Engineer: The target is the MucB/RseB C-terminal domain-containing protein from the Klebsiella/Raoultella group.

Target sequence: AKANLPPQLSGPEGGDKANFNWAPTWLPQGVTEVSSSQRRLPTFDGPVESRLYSDGLFSFSININRATAASSDQLLRTGRRTVSTTVRDNAEITVVGELPPQTAKRISDSIKFKAVQ

Starting nanobody, numbered sequentially like the target: QVQLVESGGGPVEAGGSLRLSCAASGRTYSIRVMAWFRQAPGKEREFLSVLLLLLDITSIADSVKGRFTMSRDPAKITVYLQMNGLKPEDTAVYYCAAGSGLPNIENVGPGDYDDWGQGTQVTVSS

Structure prediction before any mutation:
């Protein structure tokens, strides 16, 4: 069923979960993954892979794309919403949602990338 | 580097609407945010809006909230400023800016952006 989720994303359509080579190892209590997808965006090198999480009241997303030489950590707040980017493991890891900045950081620090072998 | 080209300005009657465009080209893989500013003669550049390209998250200055809307073309590195209910005090040169990220949107000034367009004139007559 449709909820107040982000606009439709390119890549895998809703209902199908993507098999990304990364996952968070820590999440706030009570959240579950609602959807996942990937998109190609003009200023991004390669796909942007996204996972959306919710506890039924609030939601946030984890968004991962390949880092570039210009990539840097950033923190932006607009109202109650946090946009937190951490550059790690050749990736820009961006957490977006109504979360405290320290919670967003903890989520991004918990991301584990699977080894390719 | 990055080149930004604004278009869509011009004369308009009070109460009218205009849509500004800004197209980016060059070394664009570092762009993560794009913004609109304006500058009336003798005044400092005024922040109007910013769009975060990742998820199309926008923030807009209180002075124009409800009248101006920022958006982008999903397939191009092009952003728009839709301006409705224009007033004579909206007369200014409108500038597009681009950056790799912002530390805090609450104090976004012109110095937070490295790449700027040439500007497009908007003139609102009464």
């Amino acid at each position: 069923a449709k909820a107040n989720l982000p606009p439709q994303l390119s890549g895998p359509e809703g209902g199908d979960k993507a098999n990304f080579n990364w996952a968070p190892t820590w999440l706030p209590q009570g959240v579950t993954e609602v959807s996942s997808s990937q998109r190609r965006l003009p200023t991004f090198d390669g796909p942007v892979e996204s996972r959306l999480y919710s506890d039924g009241l609030f939601s946030f997303s984890i968004n991962i794309n390949r880092a570039t030489a210009a990539s840097s950590d950033q923190l932006l707040r607009t109202g109650r919403r946090t946009v937190s980017t951490t550059v790690r493991d050749n990736a820009e890891i961006t957490v977006v949602g109504e979360l405290p900045p320290q919670t967003a950081k903890r989520i991004s620090d918990s991301i584990k990338f699977k080894a390719v072998q | 580097q990055v080149q930004l080209v604004e278009s869509g300005g011009g004369p308009v009657e009070a109460g009218g609407s205009l849509r500004l465009s800004c197209a980016a080209s060059g070394r664009t893989y570092s762009i993560r945010v794009m913004a609109w500013f304006r500058q009336a003669p003798g005044k400092e550049r005024e922040f109007l809006s910013v769009l975060l390209l990742l998820l199309d998250i926008t923030s807009i200055a209180d002075s124009v909230k409800g009248r101006f809307t920022m958006s982008r073309d999903p397939a191009k590195i092009t952003v728009y400023l839709q301006m409705n209910g224009l007033k004579p005090e909206d007369t200014a040169v409108y500038y597009c800016a681009a950056g790799s990220g912002l530390p805090n949107i609450e104090n976004v000034g012109p110095g937070d952006y490295d790449d700027w367009g040439q500007g497009t004139q908007v003139t609102v007559s009464s």

Analyst: All structures and changes in binding here are predicted, not measured.

Engineer: Would a design with Y to F at position 29, G to R at 101, N to D at 104 and I to L at 105 outcompete the starting nanobody?

Analyst: Yes, plausibly it would, and it becomes the template. In CDR1, F29 keeps tyrosine's contacts with the target's T43 and F44 and adds D45. In CDR3, R101 rests against the target's Q74, which glycine only grazed. L105 still meets the target's L76, D104 makes no lasting contact, and the binder's L102 settles against the target's Q74, L76 and V83. Broader packing may explain the gain.

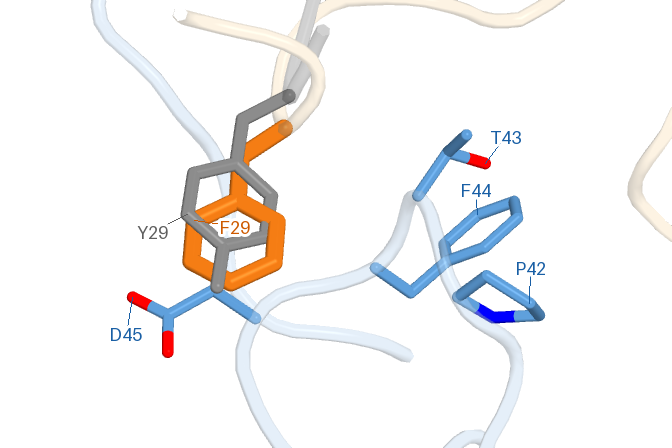
Y to F at position 29 beside target P42, T43, F44 and D45, with the old side chain gray, the new orange and the target blue. Dashes in these pictures mark polar contacts in a single prediction; some don't hold up in repeat predictions, and the text doesn't count them.

Engineer: How would binding shift with I to L at position 31 and P to V at 103?

Analyst: It would likely weaken. L31 keeps the backbone hydrogen bond and packing with the target's T43. V103 only brushes the target's L76, and the binder's L102 leaves L76 and V83, though L105 gains the target's T78. Proline's rigidity may have held CDR3 in place.

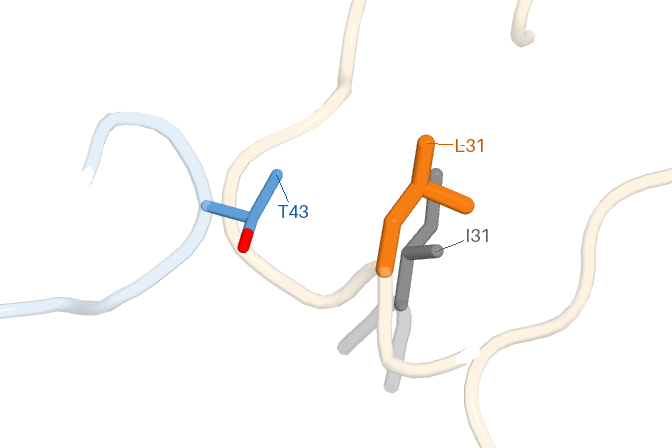
I to L at position 31, with target T43.

Engineer: Is affinity likely to rise or fall with L to Q at position 54 and L to T at 105?

Analyst: Likely to fall sharply, with no reliable binding arrangement emerging. In the template, CDR2's L54 nestles among the target's F44, V48, N63 and T94, its backbone bonding to R39, while L105 covers the target's L76. Polar replacements probably suit these largely nonpolar contacts poorly.

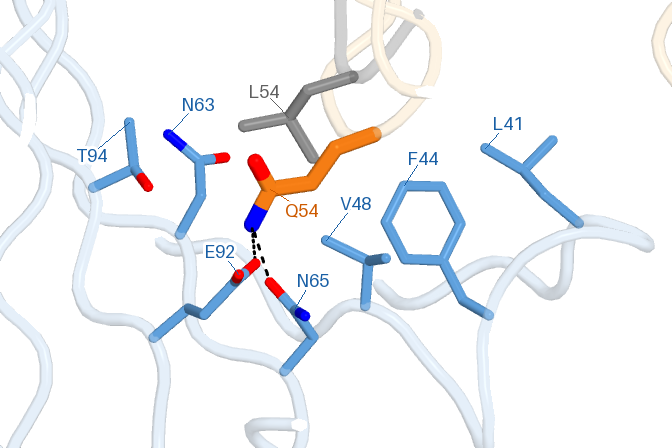
L to Q at position 54, with target F44, V48, N63 and T94.

Engineer: Do R to D at position 32, L to I at 102 and L to V at 105 make a better or worse binder?

Analyst: A much worse one, by prediction, and its placement is uncertain. The template's R32 hydrogen-bonds to the target's T43 backbone, lies against F44 and forms a salt bridge with E92. Aspartate is shorter and could repel E92, though both CDR3 substitutions also reshape side chains that met the target's L76.

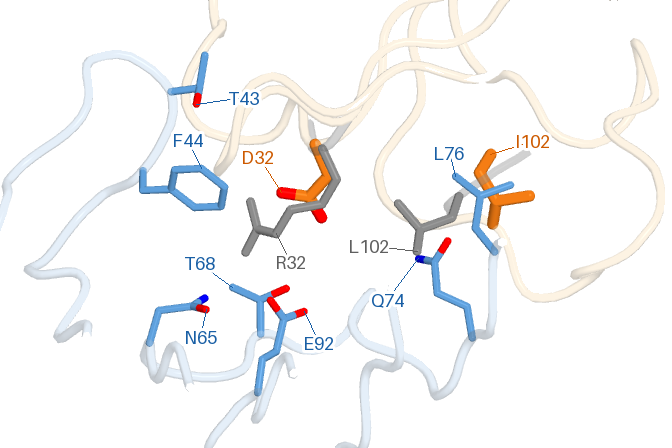
L to I at position 102 and R to D at 32, with target T43, F44, Q74, L76 and E92.

Engineer: Would T to S at position 28, L to G at 52 and L to D at 105 beat the template?

Analyst: No, this design would plausibly lose. Position 28 skims the target's T43 either way. G52 gives up the target's L76 and V83, and D105 gives up L76. The binder's L53 and P103 lose contacts too. Stripping nonpolar cover from these strand residues is the probable cost.

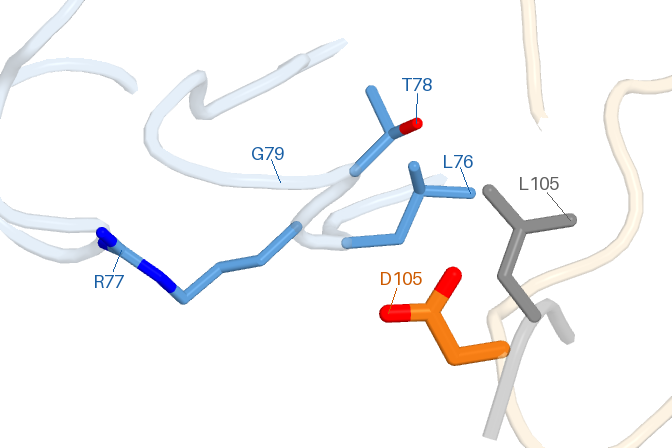
L to D at position 105, with target L76, R77, T78 and G79.

Engineer: What happens to binding with T to S at position 28, F to Y at 29, R to M at 32 and P to F at 103?

Analyst: It would likely weaken greatly, and no dependable complex appears. Methionine cannot reproduce R32's salt bridge to the target's E92, and phenylalanine adds bulk where P103 met the target's L76. Either could matter; Y29 was at least tolerated in the starting design.

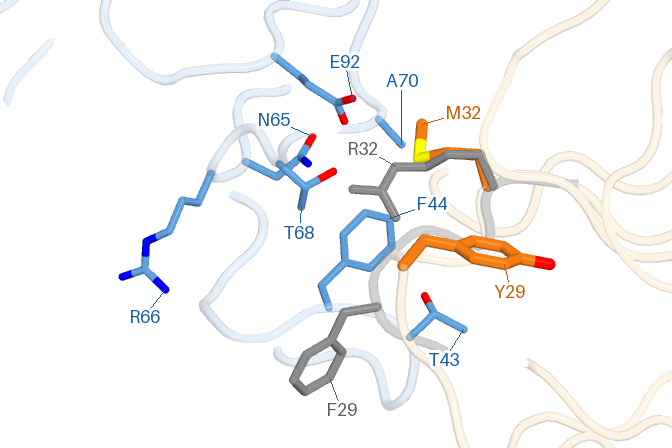
R to M at position 32 and F to Y at 29, with target T43, F44 and E92.

Engineer: Assess whether L to Y at position 53, T to I at 58 and E to D at 106 would gain or lose affinity.

Analyst: Likely to gain, so this is the new template. Y53 lies against the target's T43 as leucine did, and positions 58 and 106 have no stable contact before or after. The binder's R101 gains a hydrogen bond to the target's D73 backbone, while L52 and L102 shed some packing. The contacts don't clearly explain the improvement.

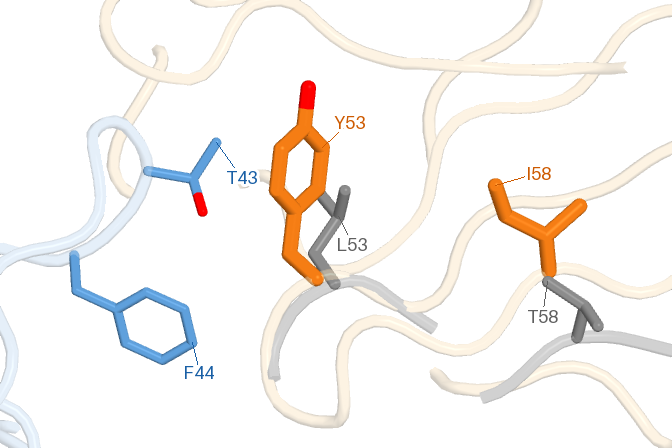
L to Y at position 53 and T to I at 58, near target T43 and F44.

Engineer: Is the binder better or worse with R to T at position 32 and R to H at 101?

Analyst: It is predicted to be far worse, without a trustworthy fit. R32 linked the target's T43, F44 and E92, while R101 hydrogen-bonded to the target's S72 and D73 and leaned on Q74. The shorter replacements probably cannot span those distances.

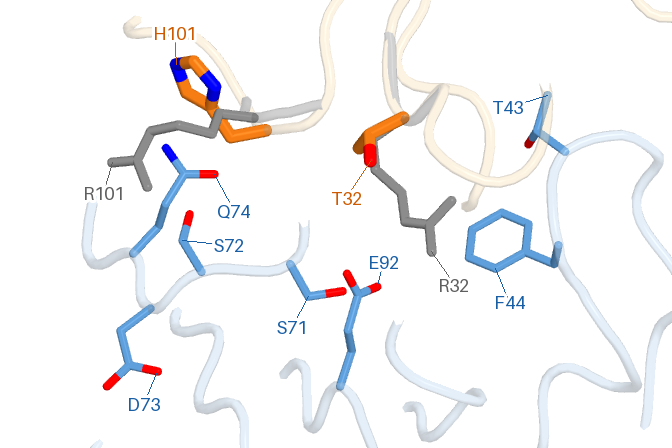
R to T at position 32 and R to H at 101, laid onto the template's pose, with target T43, S72, D73 and E92.

Engineer: Would D to E at position 56 and L to E at 102 outcompete the template?

Analyst: Yes, plausibly, and both carry forward. Where D56 made no lasting contact, E56 forms a salt bridge with the target's R39 and touches L41. E102 keeps the backbone bond to the target's Q74 but leaves V83, and the binder's L54 leaves the target's V48. Glutamate's extra carbon at 56 seems to supply useful reach, though its contribution isn't isolated.

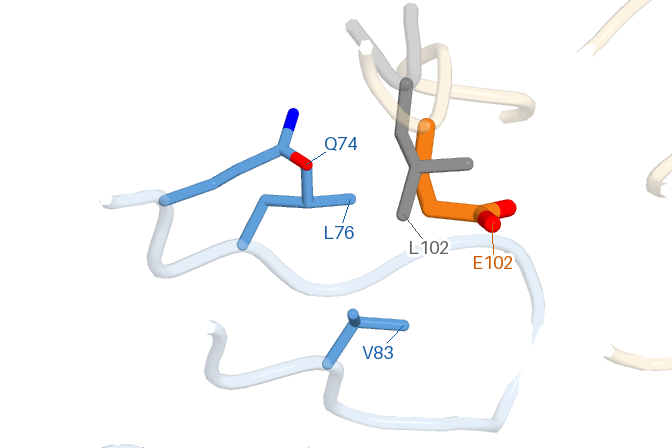
L to E at position 102, with target Q74, L76 and V83.

Engineer: How would binding respond to Y to L at position 53 and E to L at 102?

Analyst: It would likely weaken a great deal. L53 still touches the target's T43, and L102 keeps its backbone bond while adding packing against the target's Q74, L76 and V83. The binder's L54 and L55 gain contacts too. None of this explains the loss, so more contact need not mean better predicted binding.

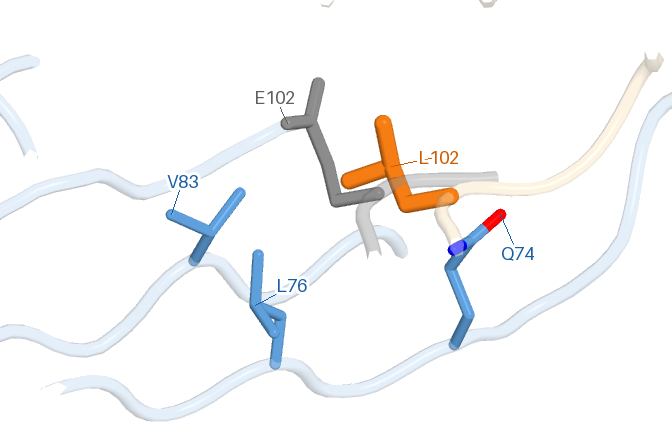
E to L at position 102, with target Q74, L76 and V83.

Engineer: Would affinity rise or fall with L to H at position 54, R to T at 101 and E to N at 102?

Analyst: It is likely to fall steeply, and the binder shifts position. H54 retains the target's R39 and F44 but loses N63 and T94. T101 lets go of the target's S72, D73 and Q74, although N102 holds Q74 and adds L76. The binder's F29 and I31 also loosen their grip. New contacts elsewhere apparently cannot offset disruption across all three CDRs.

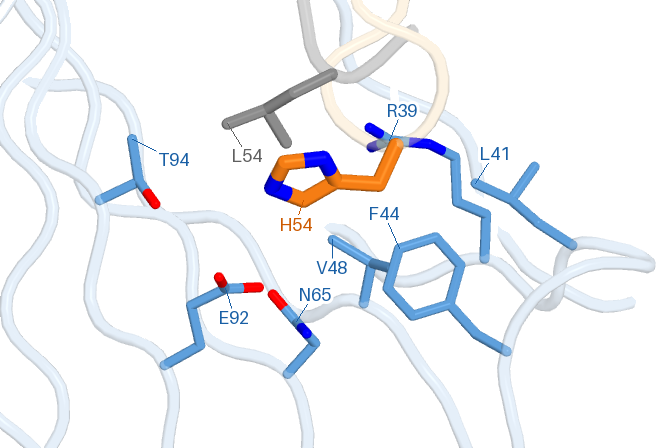
L to H at position 54, with target R39, F44 and T94.

Engineer: Do F to M at position 29, I to F at 31, L to Y at 54 and D to Q at 106 improve or worsen the binder?

Analyst: They are expected to worsen it considerably. Y54 keeps leucine's contacts, adds the target's V48 and hydrogen-bonds to N65, while F31 still holds the target's T43. But M29 only grazes that loop, Q106 loses a faint contact, and the binder's R32 abandons the target's T43 and F44 for T85 and T94. The larger ring at 54 may crowd R32 aside.

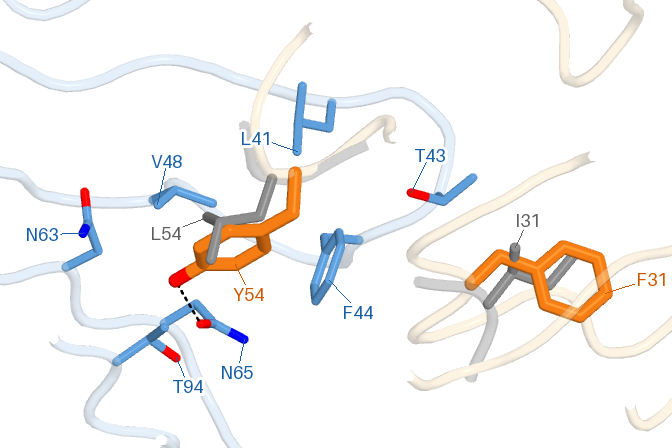
L to Y at position 54 and I to F at 31, with target T43, F44, N63 and N65.

Engineer: Could F to M at position 29, L to T at 54 and R to E at 101 beat the template?

Analyst: No, it would plausibly lose badly, and no convincing complex forms. Position 29 loses its ring beside the target's F44, and threonine offers less nonpolar bulk at 54. Glutamate cannot donate R101's hydrogen bonds and would bring negative charge near the target's D73. Any of these could contribute.

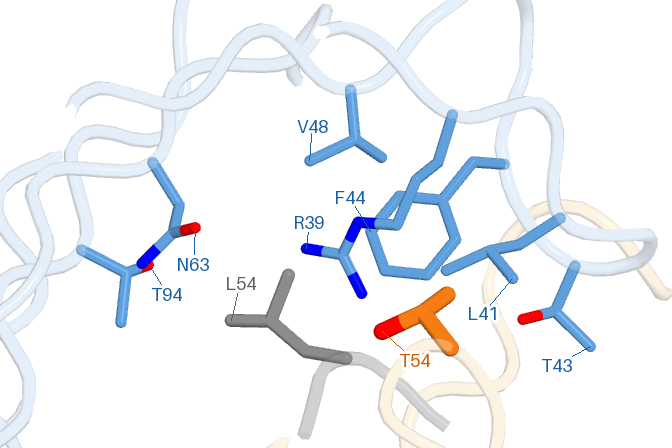
L to T at position 54, laid onto the template's pose, with target F44, V48, N63 and T94.

Engineer: How would binding shift with S to N at position 100 and E to F at 102?

Analyst: It would probably not shift, so the template stays. N100 rests against the target's A70, which serine only brushed. F102 adds the target's V83 and keeps the backbone bond to Q74. That bond needs no particular side chain, which may explain the tolerance.

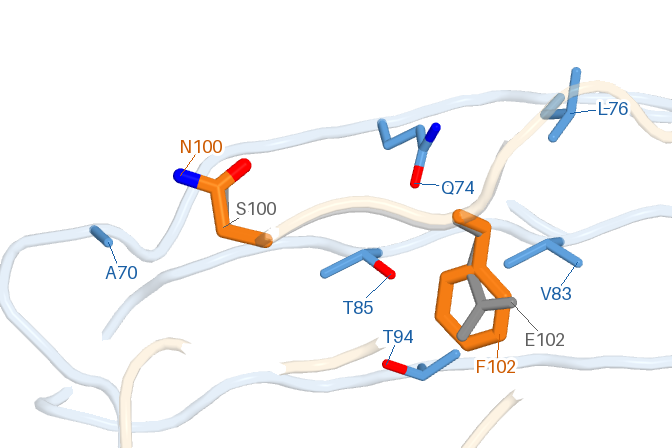
E to F at position 102 and S to N at 100, with target A70, Q74 and V83.

Engineer: Assess the affinity change for F to S at position 29 and R to Y at 32.

Analyst: A large loss is likely. Little S29 gives up the target's F44 and D45 and scarcely reaches T43. Y32 still meets the target's F44 and hydrogen-bonds to E92, but the salt bridge and the T43 backbone bond are gone. A neutral hydrogen bond is probably a poor replacement for them.

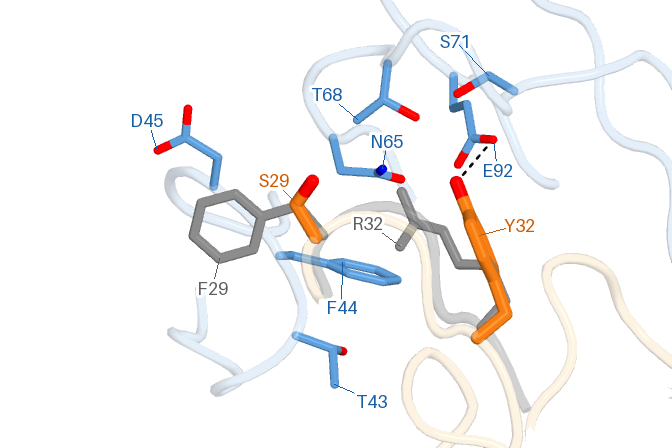
R to Y at position 32 and F to S at 29, with target T43, F44, D45 and E92.

Engineer: Do R to K at position 32 and Y to V at 53 give a better or worse binder?

Analyst: A worse one, the prediction says. K32 preserves the target's F44 contact and E92 salt bridge but loses the T43 backbone bond. V53 trades the target's T43 for F44. Charge alone may be insufficient at 32, since arginine's branched tip can serve several partners at once, but position 53 may share the blame.

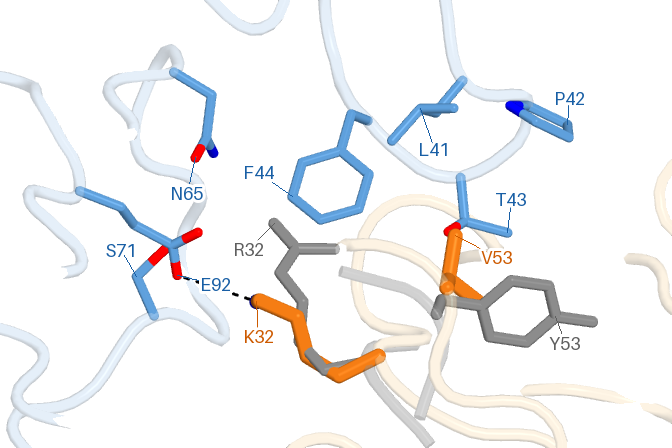
R to K at position 32 and Y to V at 53, with target T43, F44 and E92.

Engineer: Would Y to L at position 53 and R to Q at 101 outcompete the template?

Analyst: No, plausibly it would lose. L53 keeps the target's T43, and Q101 reproduces arginine's contacts with the target's S72, D73 and Q74. The binder's E102 even gains a salt bridge to the target's R81, while E56 slips off the target's L41. Contacts explain little here, but both returns to L53 accompany predicted losses, hinting that tyrosine matters.

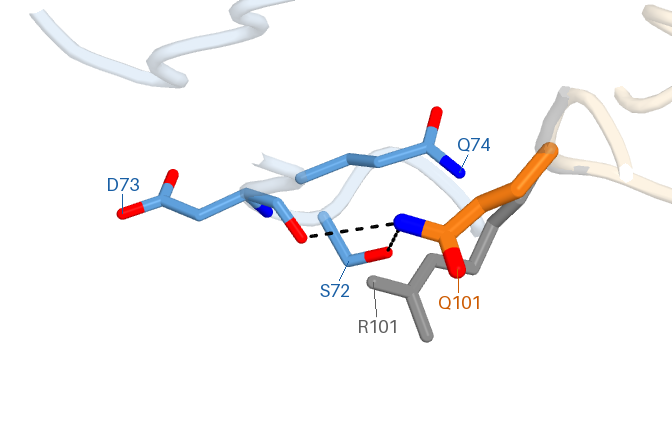
R to Q at position 101, with target S72, D73 and Q74.

Engineer: What happens to binding with F to L at position 29, S to R at 30, Y to W at 53 and E to D at 56?

Analyst: It would likely weaken. L29 keeps phenylalanine's partners, R30 settles against the target's A70, and W53 adds the target's P42. However, D56 loses the target's R39 and L41, and the binder's R101 loses the target's S72. Those lost polar links may outweigh the added packing.

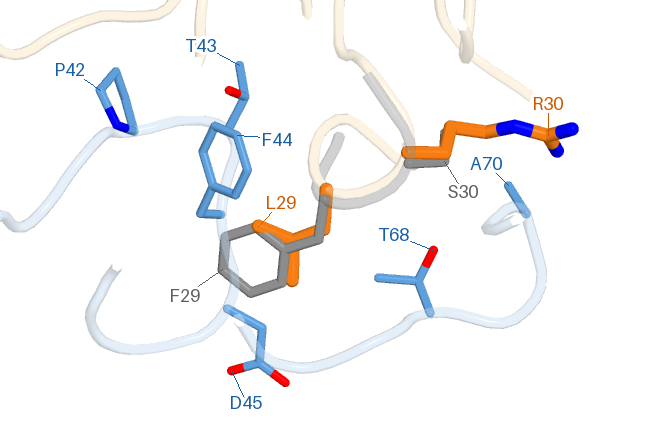
F to L at position 29 and S to R at 30, with target T43, F44, D45 and A70.

Engineer: Which design is best overall?

Analyst: The one that introduced E56 and E102. It also carries F29, Y53, I58, R101, D104, L105 and D106. It is predicted to bind far better than the start, with a confidently modelled interface.

Final sequence: QVQLVESGGGPVEAGGSLRLSCAASGRTFSIRVMAWFRQAPGKEREFLSVLLYLLEIISIADSVKGRFTMSRDPAKITVYLQMNGLKPEDTAVYYCAAGSREPDLDNVGPGDYDDWGQGTQVTVSS

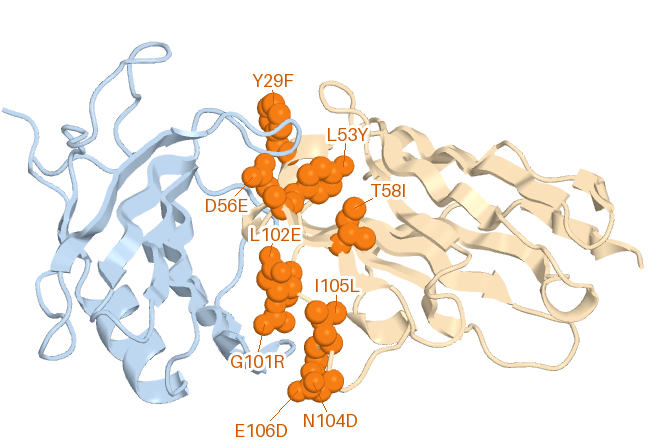
The final complex, with the target pale blue, the binder pale orange and side chains that differ from the start as orange spheres.

Engineer: What does this target want from a binder?

Analyst: The predictions favor wrapping the target's P42 to D45 loop with the binder's F29, I31, Y53 and framework I77, while R32 ties that loop to the target's E92. They favor a medium-sized nonpolar leucine at binder position 54, against the target's F44, N63 and T94, with L55 covering the target's V96. Position 56 seems to need glutamate's length and charge to reach the target's R39. In CDR3, they favor arginine at 101 for the target's S72, D73 and Q74, and glutamate at 102, whose backbone bonds to Q74, though phenylalanine was tolerated there.

They argue against replacing R32 or L54, shortening 56 or 101, putting a small polar residue at 29, and uncovering the target's L76 by stripping the leucines at 52 and 105. Substitutions always came in groups, so each single-position preference remains an inference.